# Mutating a minibinder against the monooxygenase HmoA

The starting design is an 80-residue helical minibinder that rests its second and fourth helices against HmoA, a heme-degrading monooxygenase from Actinomycetota.

Target sequence: MIVEHAELTVEAGREREFAEVFGKAREVLAEADGFRWAELLQGVERPGVFLLLVCWDSVEAHMVGFRQSEPFARWRALVGPFFAEPPAVEHFHELGARFSG

Starting binder: GERALARKYARLLKGEGGSKEASNLFEEIYDVAFELESLEDAEELAEAFKELAEEAKDPKRKRQFRQLATKAQLRAERLQ

The predicted pose of the binder on its target:
Amino acid sequence: MIVEHAELTVEAGREREFAEVFGKAREVLAEADGFRWAELLQGVERPGVFLLLVCWDSVEAHMVGFRQSEPFARWRALVGPFFAEPPAVEHFHELGARFSG
Amino acid sequence: GERALARKYARLLKGEGGSKEASNLFEEIYDVAFELESLEDAEELAEAFKELAEEAKDPKRKRQFRQLATKAQLRAERLQ
């Protein structure tokens, strides 16, 4: 399994609207084959920047499977209008269980 | 060709730093990479974005170029 790290830059002044739309968009994302979990974070120092973490079965599940799927078309229609620039995406291996203190 | 498309994307990013035009072209490039039927074309597109990523100084731009290089490389692997 891998974790997608997507830095999303949202158009200035639309951050709250984006966060609200994401409530709907996450349900669409969860329909994708190979989806495991997702988490959306908002920047403290840069509130217009969001970090979307998505766990996928593989890089191919994300970059090929999801991107060719009907859920992706709906996802893009919901969230795409908010992006001031293309998402900046990388993938990481998940090395261990999360822990809390 | 594929190198010209990659250079067009790079120019748009330099001009406006992630304008809506760059976002639209990003999606177009992603679709083109998916539809390539030639191993040589897929490898050319991948290499063009790898070169752009190495040249970019901004870490965000490097990630954006690497993302497209990775997509083209995945297509090339399917065509082998």

On binder helix 2, Lys20 pairs with target Glu11, and Glu27 with target Arg67 and Arg76, while Ala22 and Phe26 lie against target Pro86. On binder helix 4, Lys60, Arg61 and Arg63 face an acidic patch formed by target Glu7 and Glu85. Binder Tyr30, Thr70 and Leu74 gather around target Met63.

All structures and binding changes described here are computed, and none has been checked by measurement.

## 1. Gln67Tyr

Q: What is the verdict on Gln67Tyr in the binder?

A: Beneficial, according to the prediction. On helix 4, the glutamine touches target Val89 and hydrogen-bonds to its backbone. Tyrosine gives up that bond but stays against Val89 and also reaches target His62, Met63 and His91. Elsewhere, binder Lys60 loses its packing against target Glu85 while keeping the salt bridge. The broad aromatic ring probably covers enough extra surface to repay the lost hydrogen bond. This variant becomes the current lead.

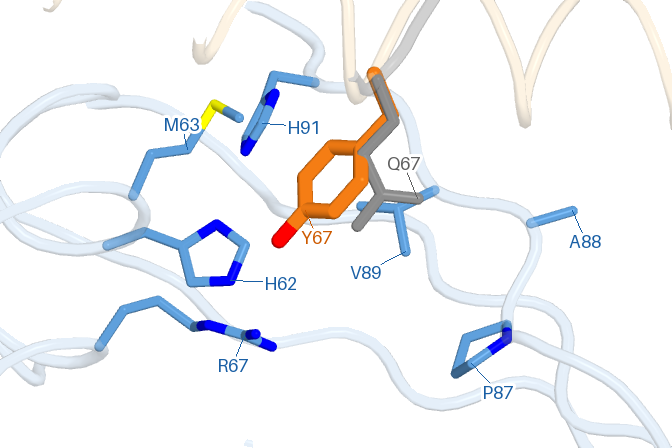
Gln67Tyr is shown with the old side chain in gray, the new one in orange, and target residues including His62, Met63, Val89 and His91 in blue. Dashes in these pictures mark polar contacts in a single prediction; the text counts only contacts that most of the models share.

## 2. Phe34Asn/Arg78Glu

Q: Does the binder attach better after Phe34Asn/Arg78Glu?

A: Yes, it is predicted to attach better. On helix 2, Phe34 rests against target Gln68, and asparagine keeps that contact while adding a hydrogen bond. On helix 4, position 78 only grazes target Val64, before and after. Matching one amide with another may help, as may the charge reversal, but the mutations arrive together and neither can be given the credit. Both are carried forward.

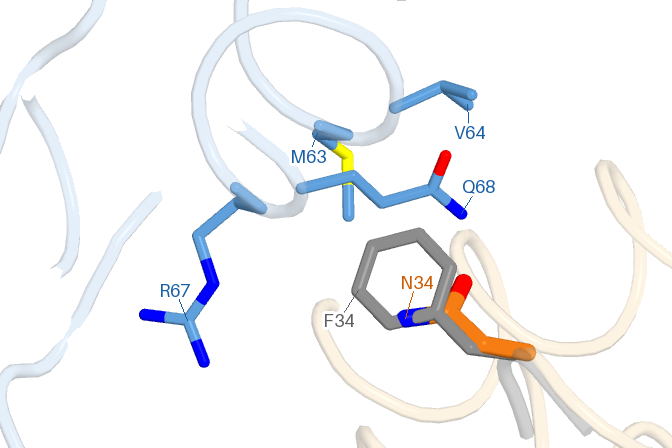
Phe34Asn appears beside target Met63, Val64, Arg67 and Gln68.

## 3. Lys60Leu

Q: Is Lys60Leu a gain-of-affinity mutation?

A: No, it sharply reduces predicted affinity. On helix 4, Lys60 forms salt bridges with target Glu7 and Glu85, hydrogen-bonds to Thr9 and touches Ala88. The leucine variant cannot be placed reliably on the target, so its contacts are unknown. The likely problem is the removal of a positive charge from beside an acidic patch. The current lead keeps Lys60.

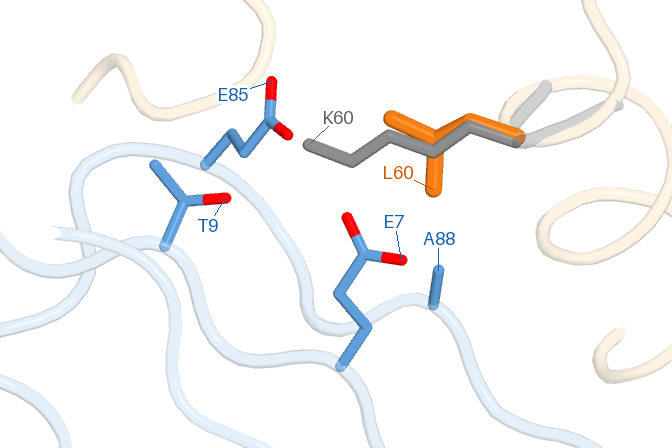
Lys60Leu is laid onto the earlier design's pose, near target Glu7, Thr9, Glu85 and Ala88.

## 4. Arg63Lys

Q: What happens to binding with Arg63Lys?

A: Predicted binding is roughly unchanged. Both side chains reach from helix 4 to lie against target Ala88 and Glu90, but the salt bridge moves from target Glu7 to Glu90. Binder Lys60 also loses its hydrogen bond to target Thr9. Either positive residue apparently finds an acidic partner here. The current lead keeps Arg63.

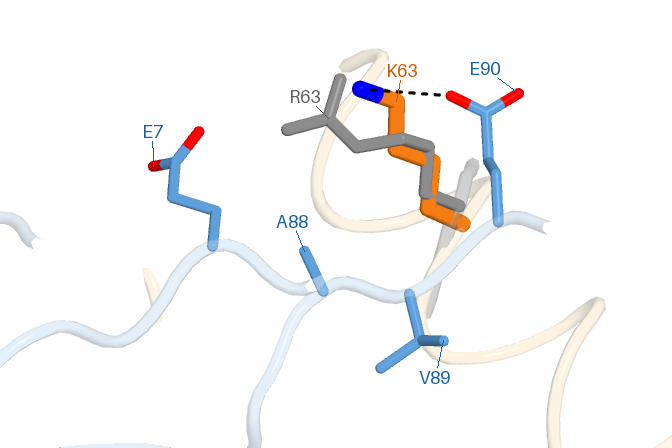
Arg63Lys is drawn with target Glu7, Ala88, Val89 and Glu90.

## 5. Glu78Leu

Q: Would the binder bind better or worse after Glu78Leu?

A: Worse, in the prediction. Glu78, near the end of helix 4, only brushes target Val64, and leucine makes no consistent contact with the target. The contacts do not explain the decline, although a largely exposed position may suit a charged side chain better than a hydrophobic one. Glu78 stays.

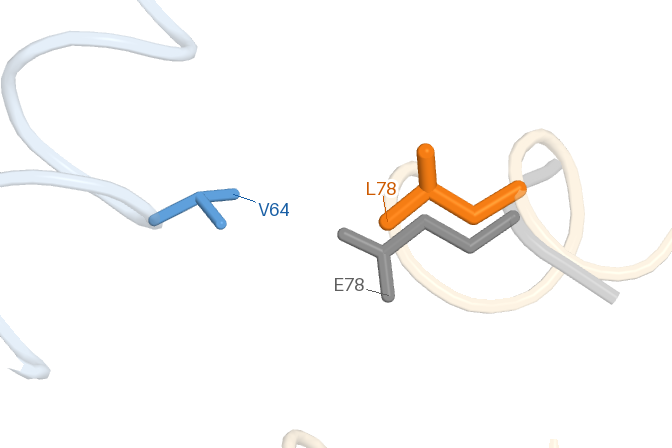
Glu78Leu is shown with target Val64.

## 6. Glu27Asp

Q: How would you describe the impact of Glu27Asp on binding?

A: Negative, as modelled. From helix 2, both acids form salt bridges with target Arg67 and Arg76, but the shorter aspartate no longer lies against Arg76. Binder Lys60 regains its packing against target Glu85, without making up the difference. Since the charge is preserved, the result suggests that glutamate's extra reach matters. The current lead retains Glu27.

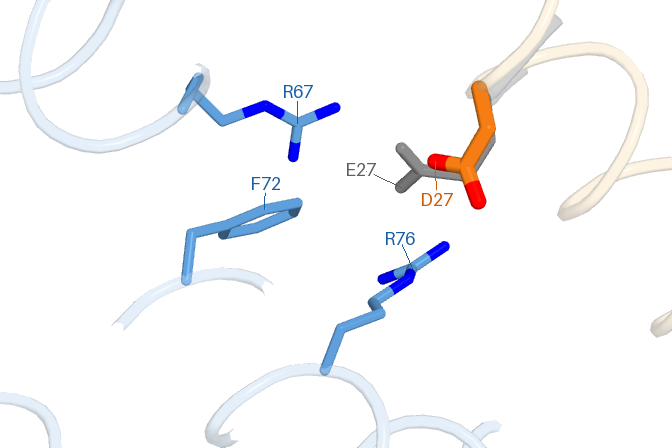
Glu27Asp appears with target Arg67, Phe72 and Arg76.

## 7. Leu74Gln

Q: What is the verdict on Leu74Gln?

A: Strongly detrimental to predicted binding. Leu74, on helix 4, sits against target Glu60 and Met63. With glutamine, no dependable arrangement of the complex emerges. Leucine is a natural neighbor for methionine, and a polar amide probably spoils this hydrophobic contact because it is costly to withdraw from water. Leu74 remains.

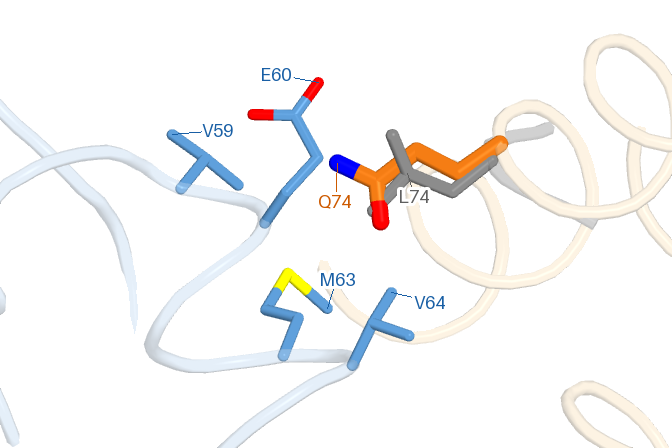
Leu74Gln is overlaid on the earlier design's pose, beside target Val59, Glu60, Met63 and Val64.

## 8. Ser19Leu

Q: Could you say whether the binder attaches better after Ser19Leu?

A: Yes, it is expected to attach better. At the start of helix 2, serine touches target Ala84, whereas leucine lies against Glu85. Nearby, binder Lys20 gains hydrogen bonds to the backbone of target Phe83 and Ala84, and binder Ser23 bonds to the backbone of Glu85. In exchange, binder Lys60 loses its salt bridge to target Glu7 and its hydrogen bond to Thr9. The longer side chain may help seat helix 2 along this target loop. Leu19 joins the current lead.

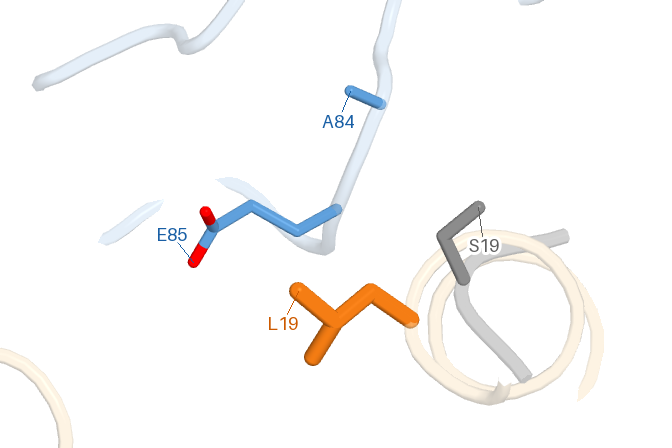
Ser19Leu is drawn next to target Ala84 and Glu85.

## 9. Lys71Ala

Q: Does Lys71Ala bring a gain in affinity?

A: Yes, computed affinity improves. On helix 4, the lysine makes only glancing contact with target Met63, Val64 and Gln68, and alanine just skims Met63. Binder Ser23 loses its bond to the backbone of target Glu85, and binder Tyr67 loses contact with target His91. These changes do not account for the gain. Alanine may stabilize the helix or spare the interface an unpaired charge. Ala71 is carried forward.

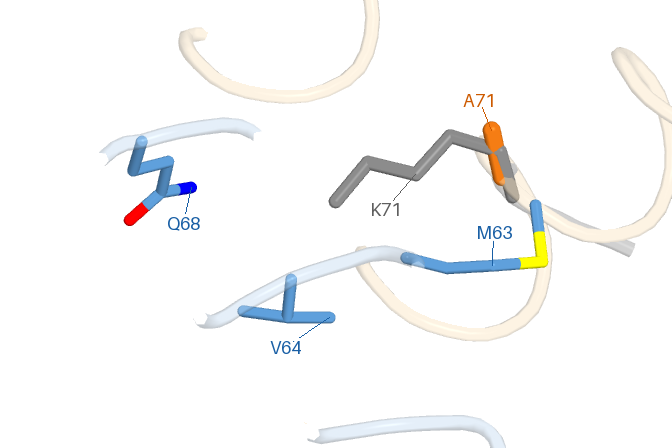
Lys71Ala is shown with target Met63, Val64 and Gln68.

## 10. Tyr30Arg

Q: What happens to binding if we go with Tyr30Arg?

A: Predicted binding gets much weaker. Tyr30, on helix 2, lies against target Met63 and Arg67 and hydrogen-bonds to the Met63 backbone. Arginine touches target Arg67 and Phe72, but brings its positive charge close to both Arg67 and Arg76, and binder Glu27 loses its salt bridges to them. Farther away, binder Lys60 regains target Glu7 and leaves Ala88. Charge repulsion, together with the lost tyrosine contacts, is the likely cause. Tyr30 stays.

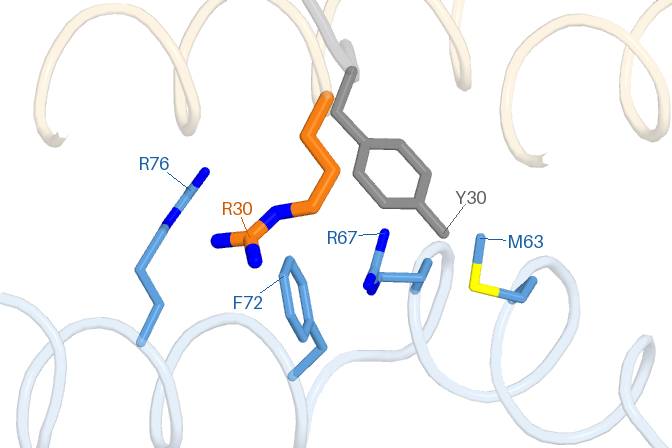
Tyr30Arg appears among target Met63, Arg67, Phe72 and Arg76.

## 11. Lys20Asn

Q: Would binding be better or worse after Lys20Asn?

A: Worse, the prediction suggests. From helix 2, Lys20 forms a salt bridge with target Glu11 and hydrogen-bonds to the backbone of Pro81 and Phe83, while its own backbone bonds to that of Ala84. Asparagine retains only faint contact with Glu11 and Ala84, and binder Ser23 comes away from target Glu85 and Pro86. A short, neutral side chain seems unable to sustain this network. The current lead keeps Lys20.

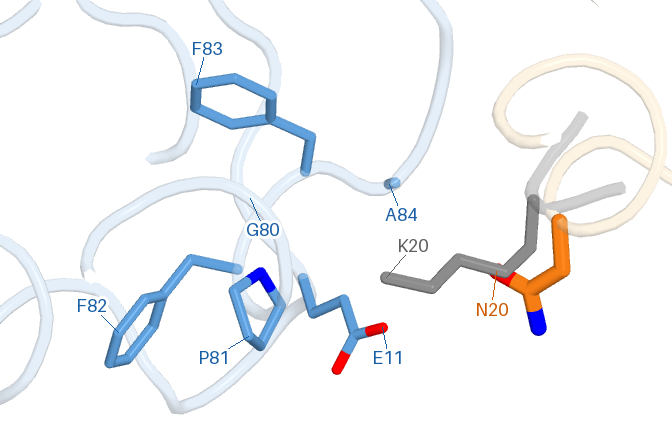
Lys20Asn is drawn with target Glu11 and the stretch from Gly80 to Ala84.

## 12. Lys60Tyr

Q: How would you describe the effect of Lys60Tyr?

A: Strongly negative for computed binding. In the current lead, this helix 4 lysine pairs with target Glu85 and touches Ala88. The tyrosine variant's placement is too uncertain for contacts to be assigned. Leucine and tyrosine both fare far worse than lysine, which suggests that bulk cannot replace the positive charge facing Glu85. Lys60 is retained.

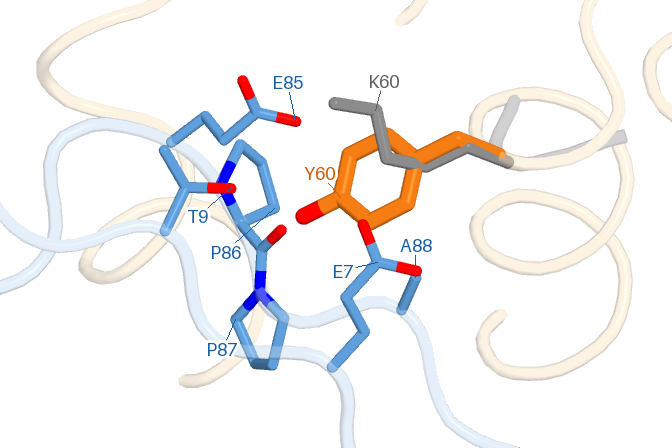
Lys60Tyr is laid onto the earlier design's pose, with target Glu7, Thr9 and Glu85 through Ala88.

## 13. Leu19Glu

Q: What is the verdict on Leu19Glu?

A: Neutral, as predicted. Glutamate rests against target Glu85 as leucine does, while binder Lys60 loses contact with target Ala88. That an acid is tolerated beside another acid suggests that this helix 2 position depends more on side-chain length and shape than on hydrophobicity. The current lead keeps Leu19.

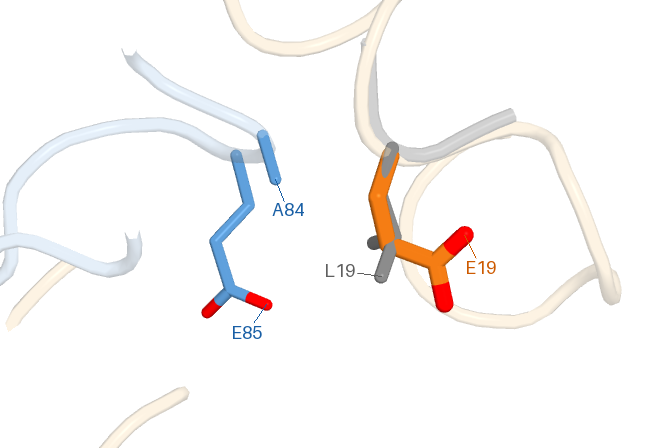
Leu19Glu is shown beside target Ala84 and Glu85.

## 14. Leu19Val

Q: Does the binder attach better after Leu19Val?

A: No, it is predicted to attach less well. Valine still touches target Glu85, but neighboring binder Lys20 loses its hydrogen bonds to the backbone of target Pro81 and Ala84. Valine is shorter than leucine or glutamate and branches next to the backbone, which may shift the start of helix 2 against the target. Leu19 stays.

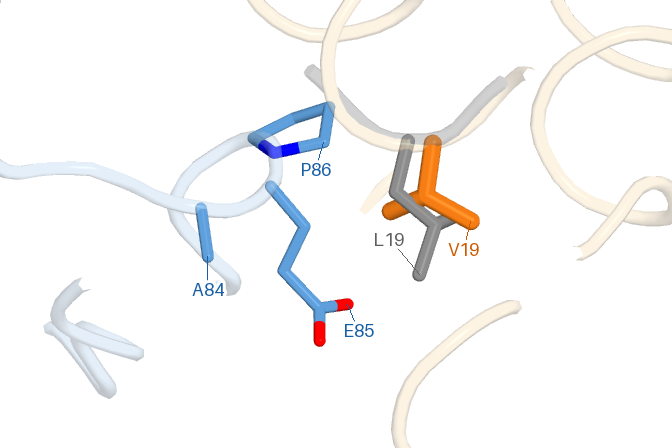
Leu19Val appears with target Ala84, Glu85 and Pro86.

## 15. Ser23Phe

Q: Is Ser23Phe a gain-of-affinity mutation?

A: No, modelled affinity is about the same. On helix 2, serine touches target Glu85 and Pro86. Phenylalanine keeps these contacts and extends to Gly80, Phe83 and Pro87, but binder Glu27 loses its packing against target Arg76. The changes may cancel out, so a wider footprint need not make a better design. Ser23 remains.

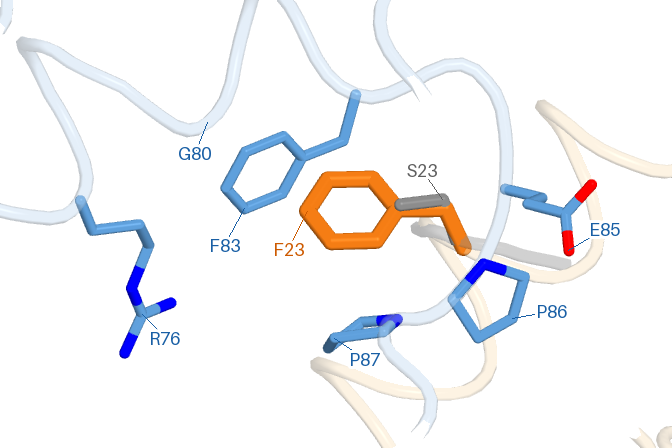
Ser23Phe is drawn among target Arg76, Gly80, Phe83, Glu85, Pro86 and Pro87.

## 16. Lys20Val

Q: What happens to binding with Lys20Val?

A: It is expected to get weaker. Valine merely grazes target Ala84, giving up the salt bridge from helix 2 to target Glu11 and the hydrogen bonds to Pro81, Phe83 and Ala84. Binder Tyr67 regains contact with target His91, apparently too little to compensate. As with asparagine, the loss of lysine's reach and charge is the likely reason. The current lead is unchanged.

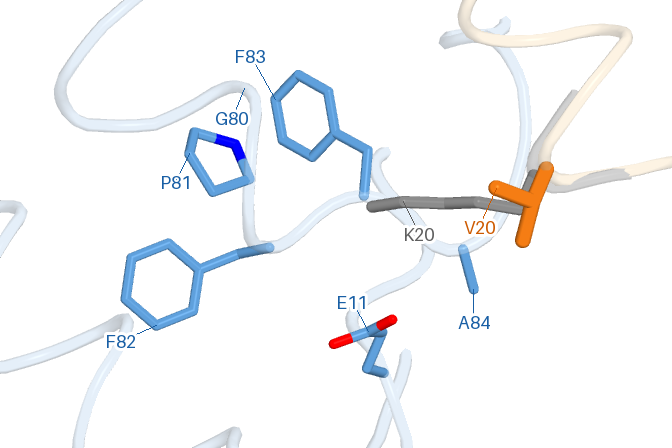
Lys20Val is shown with target Glu11 and residues Gly80 through Ala84.

## The final design

The best design is variant 9, which carries Ser19Leu/Phe34Asn/Gln67Tyr/Lys71Ala/Arg78Glu. It is predicted to bind far better than the starting design, and its interface is modelled with confidence.

Final binder: GERALARKYARLLKGEGGLKEASNLFEEIYDVANELESLEDAEELAEAFKELAEEAKDPKRKRQFRYLATAAQLRAEELQ

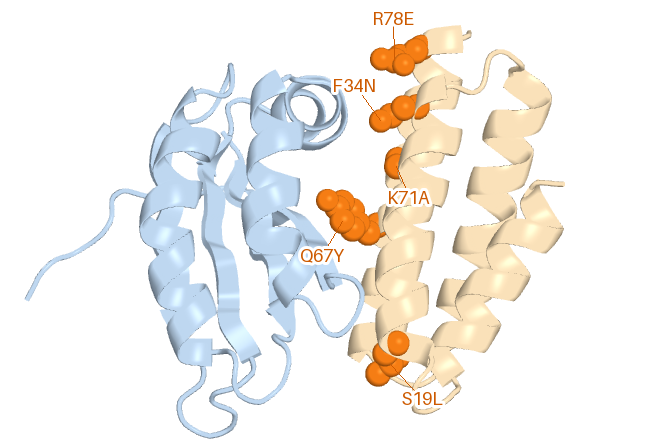
The whole final complex is shown with the target in pale blue, the binder in pale orange, and the side chains that differ from the start as orange spheres.

## What this target wants from a binder

Around target Met63, the predictions favor aromatic and hydrophobic side chains, supplied by binder Tyr30, Tyr67 and Leu74. Beyond this patch they favor long side chains of complementary charge: binder Glu27 for target Arg67 and Arg76, Lys60 for target Glu85, and Lys20 for target Glu11 and the nearby backbone. Binder position 63 accepts arginine or lysine.

Along the target loop, where binder Tyr9, Leu13, Ala22 and Phe26 surround Pro86, binder position 19 does better with leucine or glutamate than with valine, and leucine also improves on serine. A large ring at binder position 23 adds no predicted benefit. Alanine is preferred to lysine at binder position 71, and Asn34 and Glu78 are favored as a pair.

The predictions argue most strongly against replacing binder Lys60 with a bulky neutral residue, putting a polar amide in place of Leu74, or pointing a positive charge from position 30 toward the target's arginines. They also disfavor shortening binder Lys20 or Glu27, and placing leucine at position 78.